Mutating a minibinder against a PemK/MazF family toxin

The target is a bacterial PemK/MazF family toxin from a type II toxin-antitoxin system.

Target sequence: MRHPPRIESGQVWFVDFDPVRGREQGKDRPALVVSSRFHLDLTMRRLICVLPLTSVERVGWIHRVHAGSGGGWVITEQIRTVSAERFRRYAPEIQLSAAELNDVRHVVAQMLII

Starting minibinder sequence: MTYRDYLKLYQQLLKEFQELLAKVRKDQKENGKTALTNAKETAAKGFVDHQQLMVEFLKEQIAKQ

In silico complex, binder last:
């Protein structure tokens, strides 16, 4: 793999969420790509839905899903849609299991059920 | 589905999520803010922004046709 990987659903990337300062590495946060393959294809991977990760545990809070052994927790209510230009670094060291990804999807979907 | 079909869909979703956000904020005003309703508001704002960005993206693609 001599080039950055293509952005795919379920990957964790460091993403710059600050529109004013956009270039500062200290402001990048790890974030889970939650766009489906369909949505990624529809936007030509130019516009991507993500959820930020946090190292801060919040015991018993359903809007925190564990992000593998080294990723902390997914903040499932903080959905953000960002330009691919804000993606800074692929983080292959953080991998959610299939069960963890499924849990993220269910919690997010529950917030969409009216 | 065409880009115009998706534009119509996302315009409707934008309207629906704007209404959801308004309902959450009305509940907060009437019954106070809680950790749960703050999370719902945060999510609803994110989904409104998502639909708006999708509408803008789709309009851009249609204009290129």
């Amino acid at each position: 793999m001599r080039h950055p990987p293509r952005i795919e659903s379920g990957q964790v990337w460091f993403v710059d969420f600050d529109p004013v300062r956009g270039r500062e590495q200290g402001k990048d946060r790890p974030a889970l790509v939650v766009s489906s393959r369909f949505h990624l294809d529809l936007t030509m991977r130019r516009l991507i839905c993500v959820l930020p990760l946090t190292s801060v545990e919040r015991v018993g809070w359903i809007h925190r899903v564990h992000a593998g052994s080294g990723g902390g927790w997914v903040i499932t209510e903080q959905i953000r849609t960002v330009s691919a230009e804000r993606f800074r670094r692929y983080a292959p060291e953080i991998q959610l299991s299939a069960a963890e990804l499924n849990d993220v999807r269910h919690v997010v979907a529950q917030m969409l059920i009216i | 589905m065409t880009y115009r079909d998706y534009l119509k869909l996302y315009q409707q979703l934008l309207k629906e999520f704007q209404e959801l956000l308004a309902k959450v904020r009305k509940d907060q005003k009437e019954n106070g803010k809680t950790a749960l309703t703050n999370a719902k508001e945060t999510a609803a704002k994110g989904f409104v922004d998502h639909q708006q960005l999708m509408v803008e993206f789709l309009k851009e693609q249609i204009a290129k046709q």

Every structure here is computed, and every verdict on binding is a prediction drawn from the modeled interface rather than a measurement.

Q: Evaluate E60W, in the binder's second helix: is it predicted to be a better binder, a worse binder, or equivalent?

A: Equivalent. Binder E60 forms a salt bridge with target R46, whereas tryptophan finds no steady partner. The charge pair therefore seems dispensable here. The starting design remains the parent, the best design so far and the one to which new mutations are added.

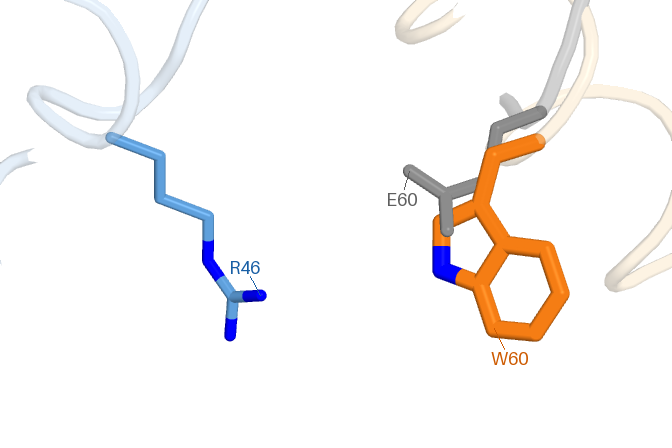
E60W beside target R46, with the old side chain gray, the new one orange and the target's residues blue. Each close-up shows one of several predicted models, with close polar atoms joined by dashes; some don't hold up in repeat predictions, and the text doesn't count them.

Q: What is the predicted binding consequence of A43Y, in the second helix?

A: Decline. Binder A43 rests against target E77 and M111, and its backbone hydrogen-bonds to the backbone of E77. Tyrosine adds hydrogen bonds to target T76 and reaches V108, but the backbone bond is lost. The large ring probably prevents the close approach that alanine allows. The parent keeps A43.

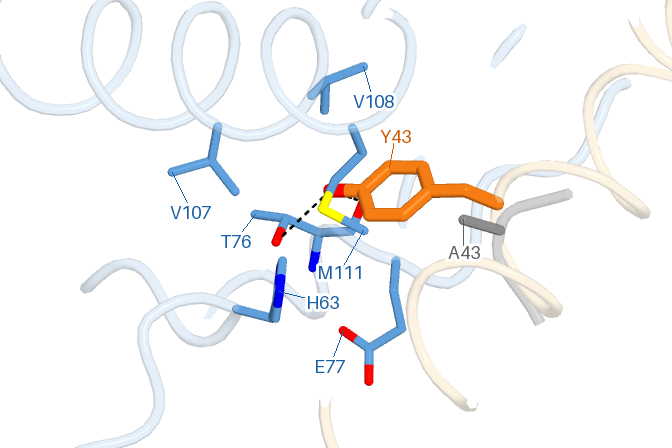
A43Y among target T76, E77, V108 and M111.

Q: Is any binding penalty expected from Y3H, near the start of the first helix?

A: None, and no bonus either. Binder Y3 leans on target L42, while histidine makes no lasting contact. Elsewhere, binder A39 comes to touch target H63. The tyrosine's contact appears to count for little, and the parent stays as it is.

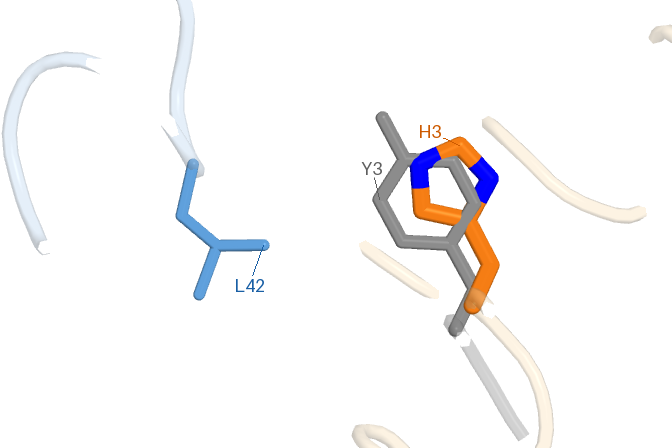
Y3H next to target L42.

Q: Classify predicted binding after T42H/M54N, both in the second helix: increased, decreased, or unchanged?

A: Unchanged. Binder H42 lies against target E77 and Q78, as threonine does. Binder N54 gives up methionine's packing with target L42 and T43 but hydrogen-bonds to target H39. Binder L20 also gains contact with target L112 and I114, and binder K23 with I114. Gains and losses may cancel, and neither mutation is kept.

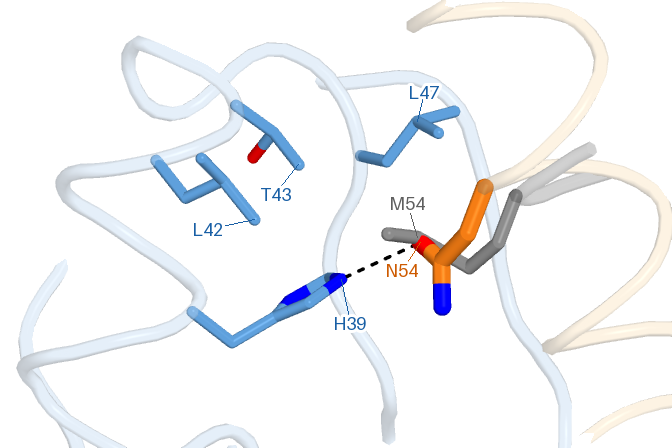
M54N with target H39, L42, T43 and L47.

Q: Which tag fits the predicted binding of T42R/F57L, both in the second helix: better, worse, or tie?

A: Worse. Binder R42 forms a salt bridge with target E77 but loses touch with Q78. Binder L57 keeps phenylalanine's contact with target T43 and trades target M44 for L47. New contacts from binder L20 to target I114 and from binder Q61 to target M44 do not rescue the variant. Either mutation could be responsible, and both are dropped.

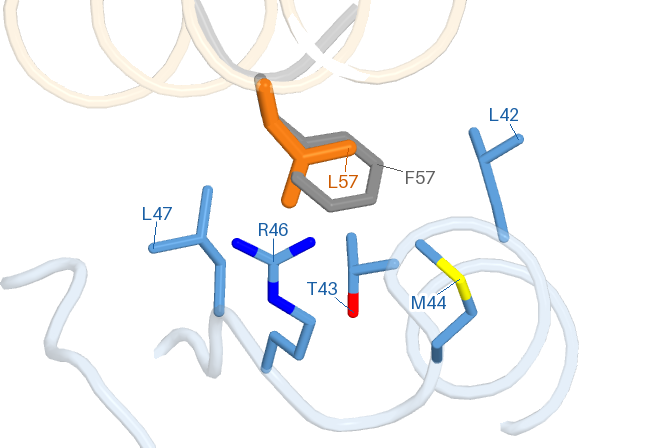
F57L near target T43, M44, R46 and L47.

Q: Does M54F, in the second helix, give a better, worse, or equivalent binder in the prediction?

A: A worse one. The ring still meets target H39 and T43 but misses target L42. Binder Y10 gains a hydrogen bond to target H39, while binder H50 stops packing against that histidine. Since the N54 variant loses target L42 without a net penalty, the likelier problem is a rigid, bulky ring disturbing its neighbors. The parent retains M54.

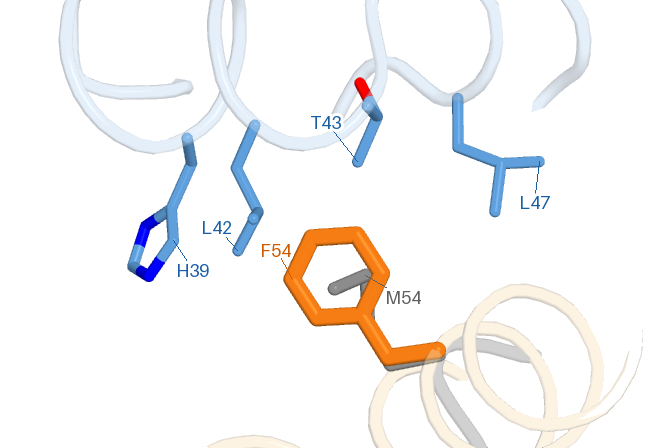
M54F surrounded by target H39, L42, T43 and L47.

Q: What verdict describes the predicted effect on binding of E16A, in the first helix?

A: Improvement. Neither glutamate nor alanine has a steady contact with the target here, so the contacts do not explain the result. Alanine favors helices and might steady the binder's fold, or removing a negative charge might help. The E16A variant becomes the parent.

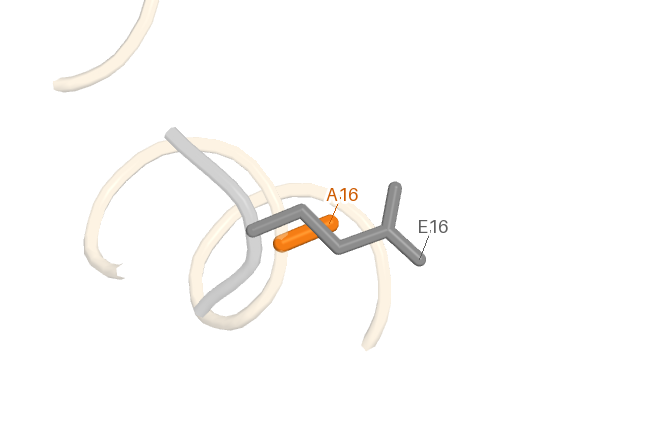
E16A, with no target residue near enough to be drawn.

Q: Is there a predicted binding penalty from F57N, in the second helix?

A: Yes, a large one. In the current parent, binder F57 lies across target T43, M44 and L47. Asparagine still touches T43 and L47 but loses M44. A small polar amide is probably poor cover for this largely nonpolar patch. This mutation comes alone, so it points directly to the value of the phenylalanine, which stays.

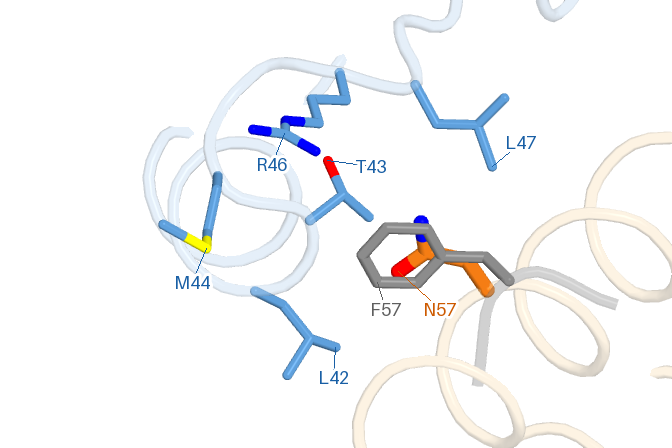
F57N alongside target T43, M44, R46 and L47.

Q: With T42I/F57R, both in the second helix, is computed binding increased, decreased, or unchanged?

A: Sharply decreased. In the parent, binder T42 meets target E77 and Q78, and binder F57 covers target T43, M44 and L47. The variant cannot be placed reliably on the target, so its contacts are unknown. A positive charge on a nonpolar patch near target R46 is a plausible cause, though T42I may contribute. Neither mutation goes forward.

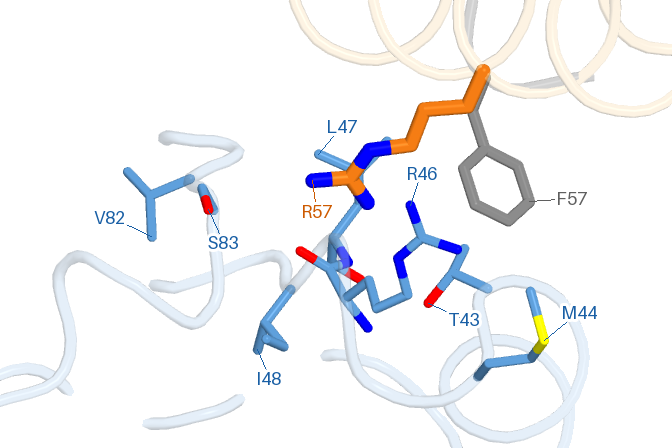
F57R overlaid on the parent's pose, near target T43, M44, R46 and L47.

Q: Y3N/Q61K changes the start of the first helix and the far end of the second. Is its predicted binding better, worse, or a tie?

A: A tie. In this parent, binder Y3 only grazes target M44, and binder Q61 only brushes target M44 and R46. The asparagine has no stable contact, while the lysine hydrogen-bonds to the backbone of target L42. Binder L20 and K40 also pick up target L112 and M111, respectively. These added contacts bring no net benefit, and the parent stands.

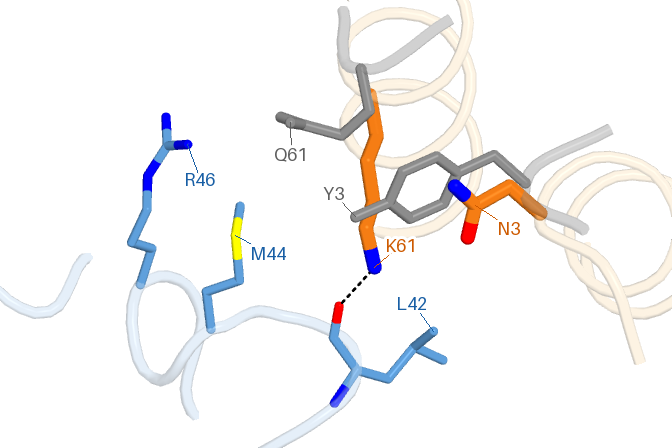
Y3N/Q61K with target L42, M44 and R46.

Q: Evaluate A43Y/Q61D, both in the second helix: is the modeled binder better, worse, or equivalent?

A: Far worse. The variant has no trustworthy placement from which to read contacts. A43Y alone is already unfavorable in the starting design, where it costs the backbone bond to target E77, so it is a reasonable suspect. The steeper fall here could reflect Q61D, which replaces a glutamine at the fringe of target M44 and R46, or the different parent. Both mutations are discarded.

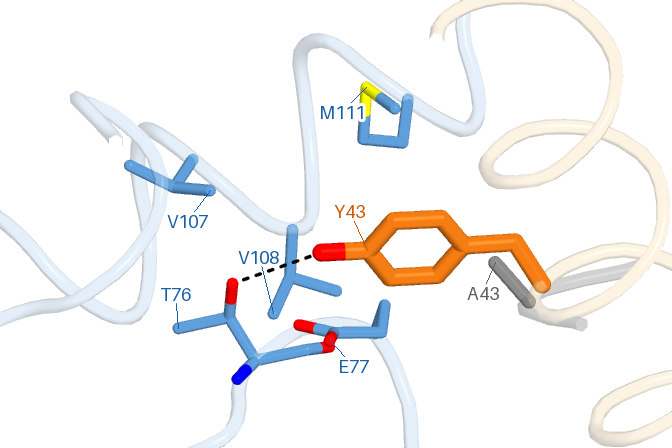
A43Y near target T76, E77, V107, V108 and M111.

Q: What does A35Q/L58F, toward opposite ends of the second helix, mean for predicted binding?

A: Improvement. Neither original residue holds a steady contact in the parent. Binder Q35 now lies against target W61 and hydrogen-bonds to target H63. Binder F58 settles on target L42 as binder M54 leaves it, and binder L20 gains target L112. The larger side chains seem to extend the interface at both ends, though their contributions cannot be separated. Both join E16A in the new parent.

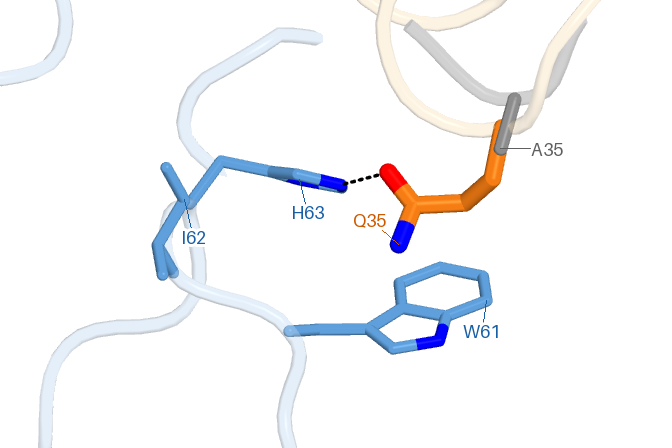
A35Q beside target W61, I62 and H63.

Q: Does Y6W, in the first helix, carry any predicted binding penalty?

A: No, nor any bonus. Tryptophan rests on target F38 and L42 just as tyrosine does. This nonpolar spot appears to accept either aromatic side chain without rewarding the larger one. The parent keeps Y6.

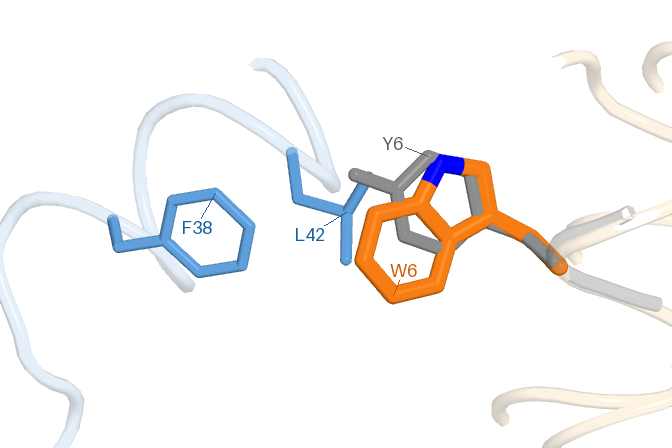
Y6W with target F38 and L42.

Q: How would you classify predicted binding after Y10F, in the first helix: increased, decreased, or unchanged?

A: Unchanged. Binder Y10 hydrogen-bonds to target H39. Phenylalanine, which lacks the hydroxyl, packs against target L42 instead. The exchange of a polar contact for a nonpolar one looks roughly even, and the tyrosine stays.

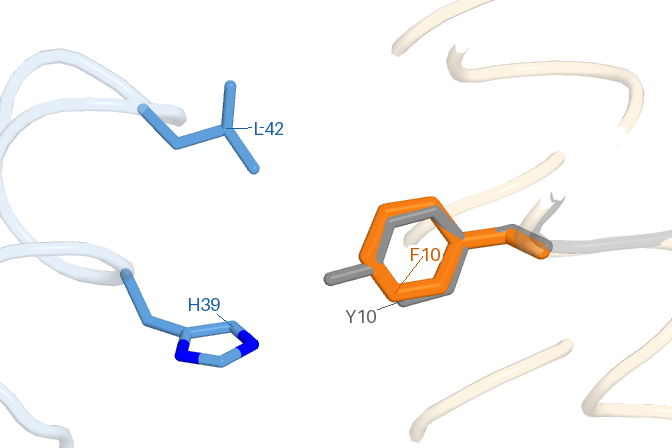
Y10F next to target H39 and L42.

Q: Tag the expected binding of K40I/K64G, both in the second helix: better, worse, or tie?

A: Worse. Binder K40 lies along target M111 and hydrogen-bonds to the backbone of target I113. Isoleucine's side chain cannot make that bond and hardly reaches M111. K64G removes a positive charge near target R46, which might help, but glycine also tends to weaken helices. Either mutation could explain the decline, which comes despite a new contact between binder Y10 and target L42. Both lysines remain.

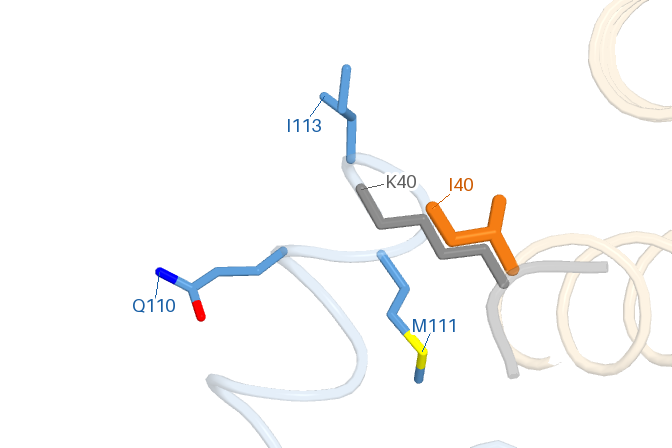
K40I near target Q110, M111 and I113.

Q: Evaluate F47M, in the middle of the second helix: is it predicted to be a better binder, a worse binder, or equivalent?

A: A better binder. Methionine keeps phenylalanine's contacts with target I79 and L112 and gives up target V108. Farther along the helix, binder F57 gains contact with target R46, and binder E60 regains its salt bridge to that arginine. A flexible nonpolar side chain may let the whole helix sit more comfortably. The mutation is kept.

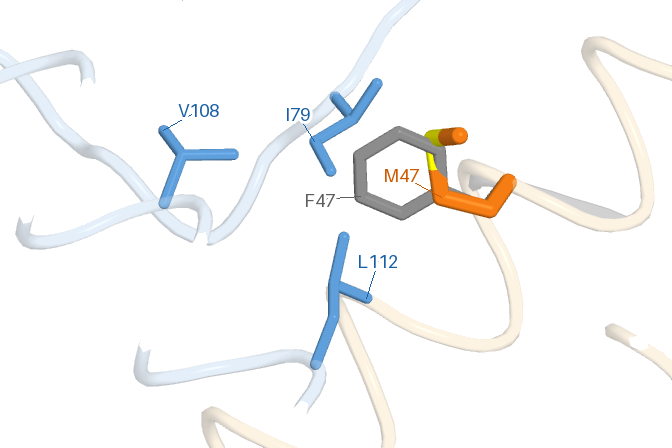
F47M among target I79, V108 and L112.

The best design overall carries E16A/A35Q/F47M/L58F. It is predicted to bind far better than the starting design, and its interface is modeled with confidence.

Final sequence: MTYRDYLKLYQQLLKAFQELLAKVRKDQKENGKTQLTNAKETAAKGMVDHQQLMVEFFKEQIAKQ

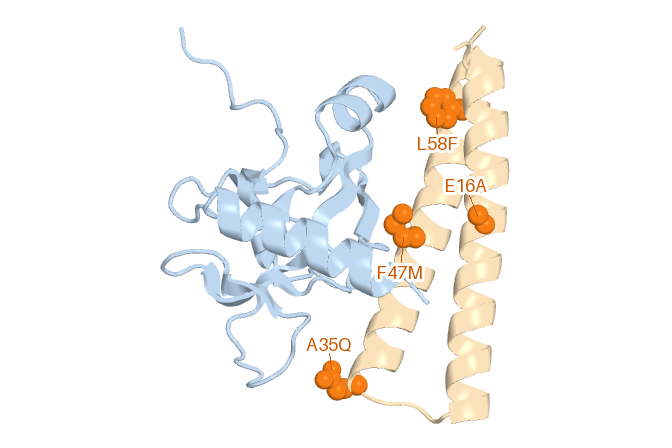
The whole final complex, with the target pale blue, the binder pale orange and the side chains that differ from the start as orange spheres.

The predictions favor a binder whose second helix carries most of the interface. The clearest preferences are a large nonpolar ring at binder position 57, over target T43, M44 and L47, and a small residue at binder position 43, where the backbone bonds to target E77. Methionine is favored over phenylalanine at binder position 47, against target I79 and L112, and at binder position 54, against target T43. Binder Q35 and F58 are favored as a pair, with the amide reaching target W61 and H63 and the ring covering target L42. Binder H50 hydrogen-bonds to target T81, and binder F17 and L20 rest on target L112, but no variant tests them.

Away from the interface, the predictions prefer alanine to glutamate at binder position 16, and they are indifferent to the changes tried at binder positions 3, 6, 10 and 60. They argue against tyrosine at binder position 43, phenylalanine at 54 and a small polar residue at 57. With less certainty, because the evidence comes from paired mutations, they also argue against leucine or arginine at binder position 57 and against giving up binder K40 beside target M111.